Client: The target is the SUF system FeS cluster assembly SufBD core domain-containing protein.

Target sequence: MRQYILGDIKQKYLLRTNRQRTVKLHFVHREPHTGSNISICIVAGKQAKVKLQATTTIRSSAVDSHAWLEIIVITSDRATVQAAPNLEIDNNQCQAGHALTTKHIGKNELFYLMSRGLTKDQAWQLIVSEVTARYHNGVRL

Starting minibinder: SNQKKALKELEELLKEAGVDVPPGGGYVDEEIPFEEVDEILRKAEEELGEDIADLGYSLYNQARDKKMRRKVNYIIRKIKKFFQ

This is the structural model for those sequences.
């Protein structure tokens, strides 16, 4: 999926999967004075293998633009995620940044919740619900 | 605005591709779920061109104004009908 940035926008994306997924997202600034703040959350469990290609491009025409591209990865079990934010900056009159955060949910967090009376599945759903609450208005990939 | 420019650009590209887009466009209140829009626009990318799909995703994901939302809903439905 490729899209042009048509103003000063904030967007959230959620990918929740237990299977193999390849997702490509491309955000293009072609107009001056545009802004993007993009947050992508991946929740991958069981044996999932996920590849995310996320790119923000600021074309030479998009002067005085600003971009933030953030990826948050939550894994459990044996899931693996390849995700890297990529910036393609074609002018020097803009501001751009990115971040990648990864967290593996291991037995310690599950043990705490299970010791309080939850099953493993209930503990997992509680953790996932808490993390993904911020993405309820976002695009489901 | 950039959104109005993008909509006009999309309408012109669709007309050039043979999609029936009447002068002034149209309006539809009903939203199409993203999963269905994604299917329509993936096909538009293959059959009509990358720019049509790019503008479609841009407008669908970014338009918030009620009048603009209704115009975008209409355009997505015209693309869907073209493939039926």
């Amino acid at each position: 999926m490729r899209q042009y940035i048509l103003g000063d926008i904030k967007q959230k994306y959620l990918l929740r999967t237990n299977r193999q997924r390849t997702v490509k997202l491309h955000f293009v600034h072609r107009e001056p004075h545009t802004g993007s703040n993009i947050s992508i959350c991946i929740v991958a469990g069981k044996q999932a293998k996920v590849k995310l290609q996320a790119t923000t491009t600021i074309r030479s025409s998009a002067v005085d633009s600003h971009a933030w591209l953030e990826i948050i990865v939550i894994t459990s079990d044996r899931a693996t995620v390849q995700a890297a934010p990529n910036l393609e900056i074609d002018n020097n009159q803009c501001q751009a940044g990115h971040a990648l955060t990864t967290k593996h949910i291991g037995k310690n967090e599950l043990f705490y919740l299970m010791s309080r009376g939850l099953t493993k599945d209930q503990a997992w759903q509680l953790i996932v619900s808490e993390v993904t609450a911020r993405y309820h208005n976002g695009v489901r990939l | 605005s950039n959104q109005k420019k993008a909509l006009k650009e999309l309408e012109e590209l669709l007309k050039e591709a043979g999609v029936d887009v009447p002068p002034g466009g149209g309006y539809v209140d009903e939203e199409i779920p993203f999963e269905e829009v994604d299917e329509i626009l993936r096909k538009a990318e293959e059959e009509l061109g990358e720019d049509i799909a790019d503008l479609g995703y841009s407008l669908y994901n970014q338009a918030r104004d009620k009048k603009m939302r209704r115009k975008v809903n209409y355009i997505i439905r015209k693309i869907k009908k073209f493939f039926q």

Consultant: All structures and binding changes here are computed predictions, not laboratory measurements.

Client: What does the first step, N2L, do?

Consultant: It brings a predicted gain and becomes the reference, the design to beat. In helix 1, the binder's N2 rests against target L6. Leucine keeps that contact and also reaches target E31, probably because a nonpolar side chain suits the surface around L6. Elsewhere, binder F34 picks up target L141, while binder D51 and S58 lose some contact with target Y4.

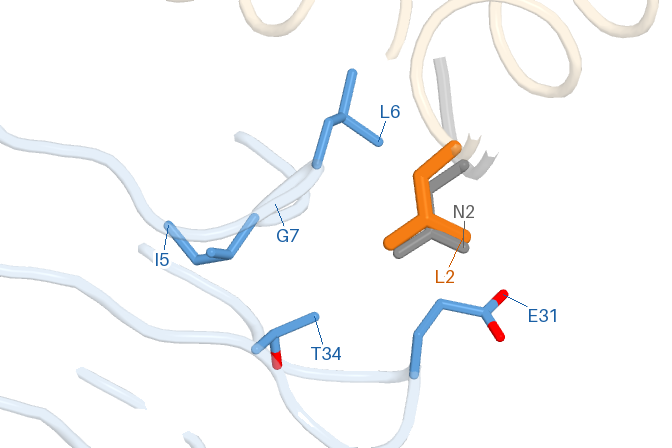
N2L near target L6 and E31, with the old side chain gray, the new one orange and target residues blue. Dashes in these pictures mark polar contacts in a single prediction; the text counts only contacts that most of the models share.

Client: How about F34Y, in helix 2?

Consultant: Predicted affinity is about level, so F34 stays. Either ring lies against target M1, V139 and L141, and the added hydroxyl seems to contribute nothing.

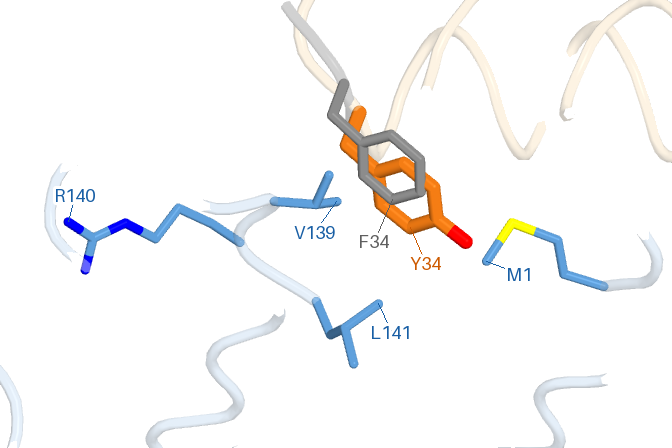
F34Y beside target M1, V139 and L141.

Client: And F34D?

Consultant: The modelled interface deteriorates. Aspartate makes a hydrogen bond to the backbone of target R140 but gives up the ring's packing. This patch apparently prefers nonpolar cover to a small charged group.

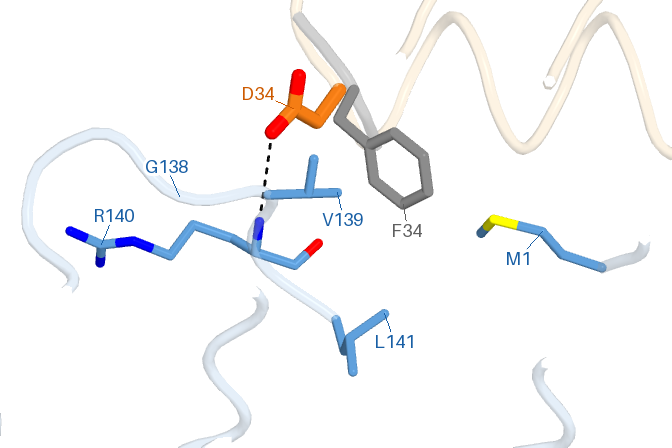
F34D with target M1, V139, R140 and L141.

Client: What happens with S58T, in helix 3?

Consultant: Predicted affinity falls sharply. Serine hydrogen-bonds to the backbone of target Y4 and touches target L6. Threonine keeps both contacts and also presses on target Q3 and Y4, while binder L59 loses target L6. The extra methyl probably crowds a close fit.

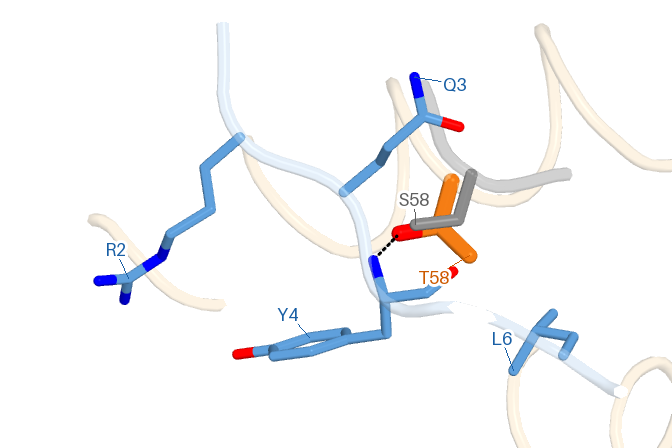
S58T among target Q3, Y4 and L6.

Client: And S58L at the same position?

Consultant: That is a large predicted loss, so S58 stays. Leucine cannot be placed reliably, which leaves its contacts unknown. It lacks serine's hydroxyl, and its bulk would plausibly worsen any crowding.

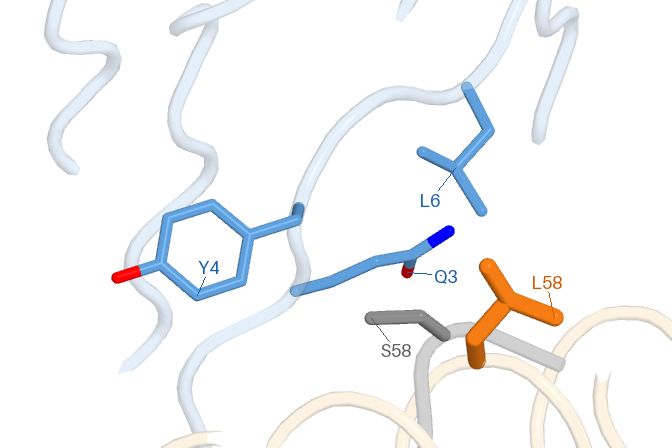
S58L near target Q3, Y4 and L6.

Client: What about D54A+F83L?

Consultant: The modelled interface improves greatly, and both mutations join the reference. In helix 3, alanine gives up aspartate's salt bridge to target R2 and hydrogen bond to target Y4, yet still sits against both. Binder E50 now reaches R2, and binder D51 regains its hydrogen bond to Y4, so a smaller residue may let its neighbours engage. Position 83, in helix 4, has no lasting target contact either way. That makes D54A the likelier cause, though this step cannot separate them.

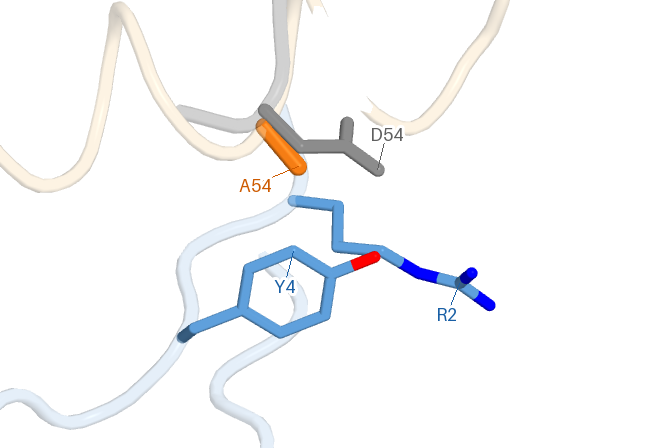
D54A beside target R2 and Y4.

Client: How does Q3N+K78I fare?

Consultant: It is expected to reduce affinity considerably, and is dropped. The binder's Q3 leans on target L6, which the shorter asparagine no longer holds. Position 78, in helix 4, makes no persistent contact with either side chain. Lost reach may matter, but so could an effect of isoleucine on the binder's own fold.

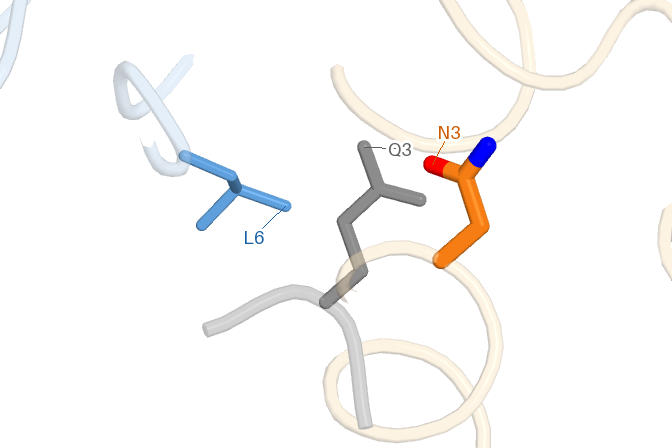
Binder Q3N next to target L6.

Client: What comes of K5Y+Q62L?

Consultant: A large predicted loss, so neither is kept. In helix 1, tyrosine forfeits lysine's salt bridge to target E31. In helix 3, binder Q62 hydrogen-bonds to target Q3 and the backbone of target Y4 and L6; leucine retains only the packing on target L6 and I9. Both mutations remove polar contacts, and either could be responsible.

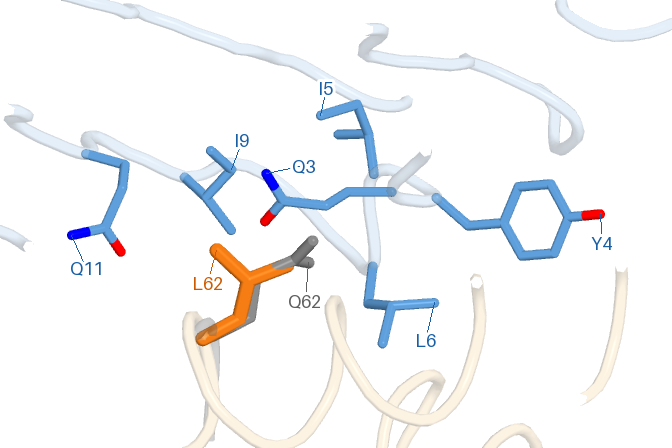
Q62L with target Q3, Y4, L6 and I9.

Client: And N61L?

Consultant: Predicted affinity rises, and L61 enters the reference. Asparagine at this helix 3 position touches target Q3, whereas leucine spans target Q3 and M1. Nonpolar contact with the methionine is a reasonable explanation.

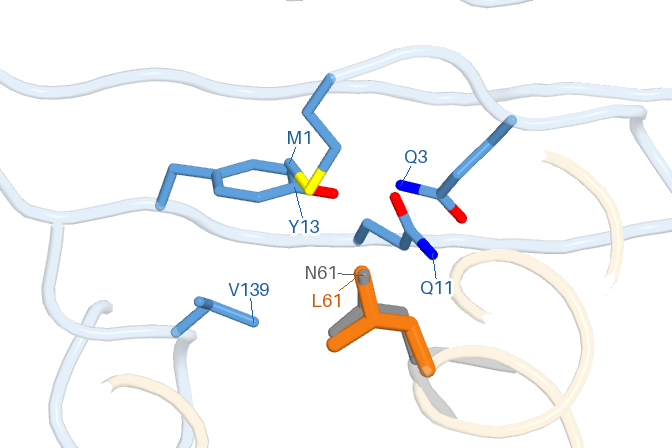
N61L near target M1, Q3 and Q11.

Client: What does Q3F do on the binder?

Consultant: The modelled interface is about as good as before, and the reference stands. Phenylalanine only grazes target L6, where glutamine sits against it, and binder L59 loses that leucine too. The contacts don't explain why this costs so little.

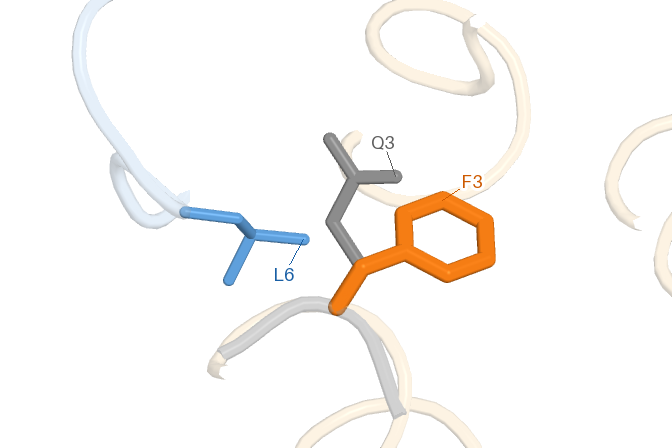
Binder Q3F beside target L6.

Client: How about L55P+L61A?

Consultant: Predicted affinity falls steeply, and the pair is set aside. Proline scarcely reaches target Y4, which binder L55 covers. Alanine loses target M1 and merely brushes target Q3, Q11, Y13 and V139. Binder E9's salt bridge to target R30 and binder D51's hydrogen bond to target Y4 also go. Proline may distort helix 3 while alanine thins the packing, but their shares are unknown.

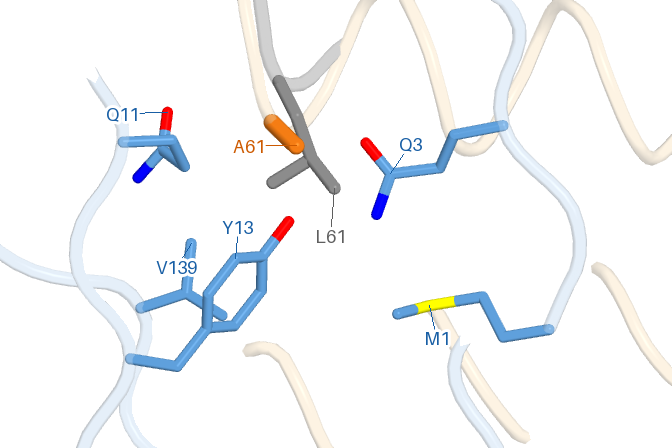
L61A among target M1, Q3, Q11, Y13 and V139.

Client: What is the result of D51L+Y57W?

Consultant: There is no clear predicted change, so neither is adopted. Leucine trades aspartate's hydrogen bond to target Y4 for packing against it, and tryptophan lies on target M1 as tyrosine does. Both helix 3 positions look tolerant, although opposing effects could cancel.

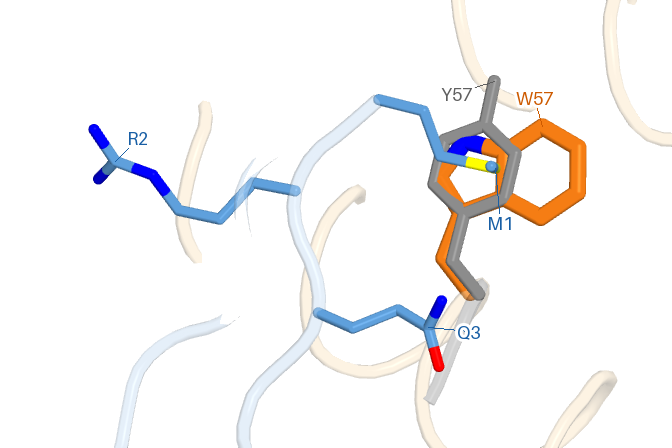
Y57W beside target M1, R2 and Q3.

Client: And A6L+Y57F?

Consultant: The modelled interface deteriorates badly, and the reference is unchanged. Phenylalanine keeps tyrosine's contact with target M1, but leucine loses the contact binder A6 makes with target L6. The binder shifts: its L2 and Q3 also leave that target leucine, and its L14 meets it instead. I suspect the added bulk at position 6 displaces helix 1.

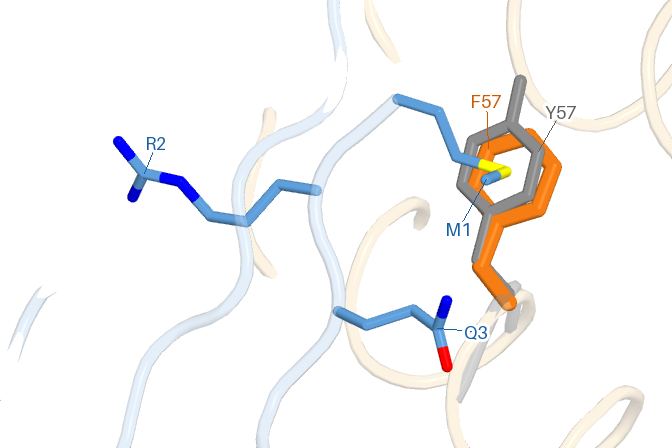
Y57F near target M1, R2 and Q3.

Client: What about A54L+Q62Y?

Consultant: This pair is expected to reduce affinity greatly, and is not kept. Leucine adds target Q3 to alanine's contacts with target R2 and Y4. Tyrosine still bonds to target Q3 and touches target I9 and now Q11, but loses glutamine's backbone bonds and its packing on target L6. Binder L61 also loses target Q3. Either larger residue might be too much for the space.

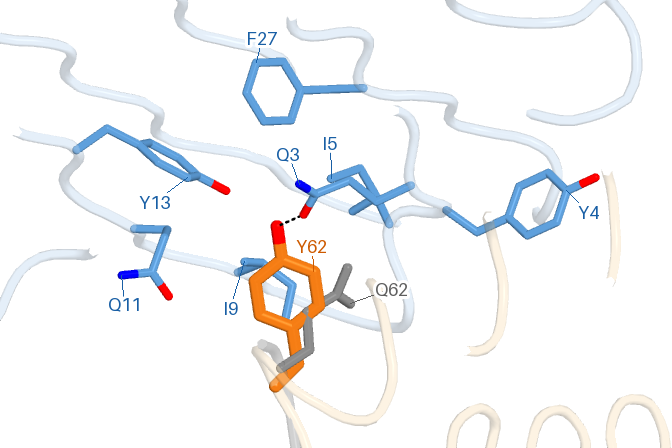
Q62Y with target Q3, Y4, I9 and Q11.

Client: How does E50D+Y57W do?

Consultant: Predicted affinity holds roughly steady, so the reference remains. In helix 3, E50 forms a salt bridge with target R2, which the shorter aspartate hardly reaches. Tryptophan again covers target M1. The salt bridge appears dispensable, at least in this pairing.

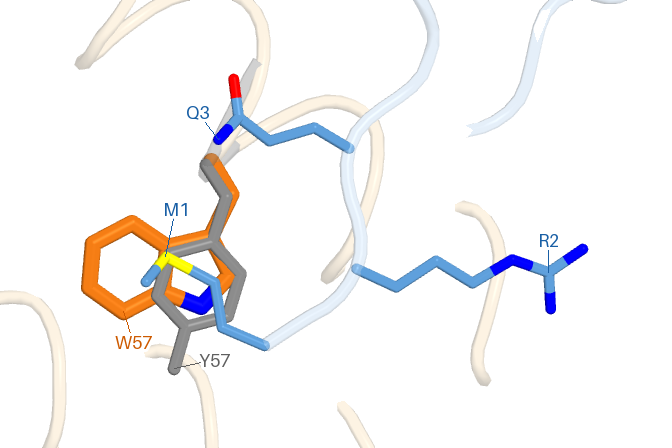
Y57W with target M1, R2 and Q3.

Client: And L48F+Y57F?

Consultant: Neither a predicted gain nor a loss, and neither is carried forward. Position 48, in helix 2, has no stable target contact before or after, and phenylalanine preserves the packing on target M1. Since Y57F is tolerated here, A6L becomes the stronger suspect in their joint step.

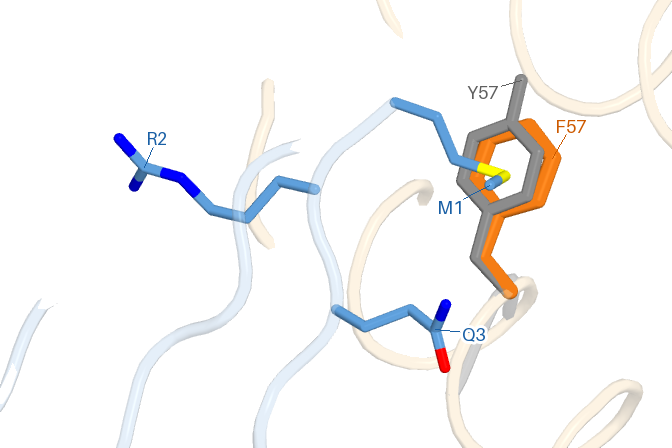
Y57F beside target M1, R2 and Q3.

Client: What does Q62M do?

Consultant: It leaves predicted affinity about where it is, so Q62 stays. Methionine loses glutamine's hydrogen bonds but lies along target Q3, Y4, I5, L6 and I9. The binder's Q3 gains a bond to the backbone of target L6, while binder L61 loses target M1 and Q3. A flexible chain's packing can apparently make up for the bonds, so their loss alone is unlikely to explain the pairs containing Q62L or Q62Y.

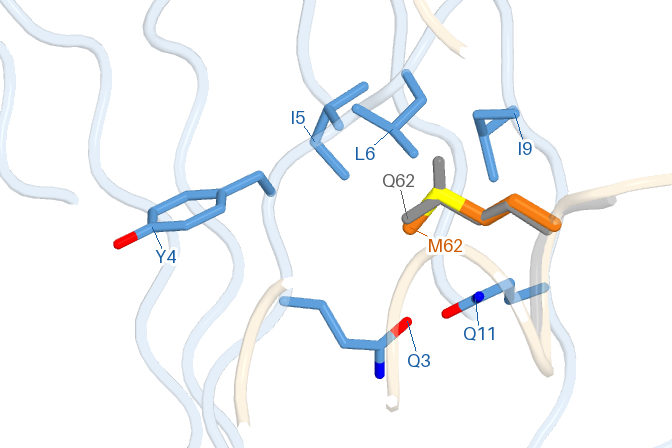
Q62M along target Q3, Y4, I5, L6 and I9.

Client: Which design ranks highest overall?

Consultant: The one carrying N2L+D54A+N61L+F83L, a large predicted gain over the start, with a confidently modelled interface.

Its sequence: SLQKKALKELEELLKEAGVDVPPGGGYVDEEIPFEEVDEILRKAEEELGEDIAALGYSLYLQARDKKMRRKVNYIIRKIKKFLQ

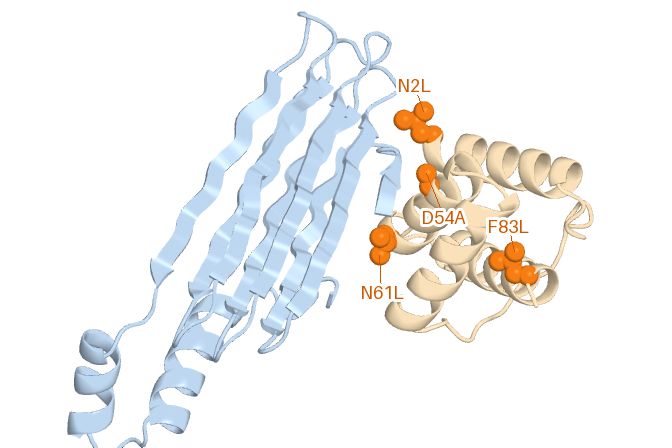
The whole complex, with the target pale blue, the binder pale orange and side chains that differ from the start as orange spheres.

Client: So what does this target want from a binder?

Consultant: The predictions favor a close fit along the target's first residues, carried mainly by binder helix 3. They favor serine at 58, bonding to the backbone of target Y4, and leucine at 61, covering target M1 and Q3. At 62, glutamine or methionine serves, both long and unbranched. Alanine at 54 and leucine at 55 appear to suit target Y4, though that evidence comes from paired mutations. Position 57 seems to accept various aromatic rings over target M1.

Around target L6, the favored helix 1 has leucine at 2 and probably a small residue at 6. From helix 2, phenylalanine or tyrosine at 34 covers target M1 and V139.

The clearest things to avoid are extra bulk at 58 and aspartate at 34. Paired steps also warn against proline within helix 3, leucine at 6, asparagine at 3, and leucine or tyrosine at 62. A salt bridge to target R2 seems to matter less than side chains that fit the available space.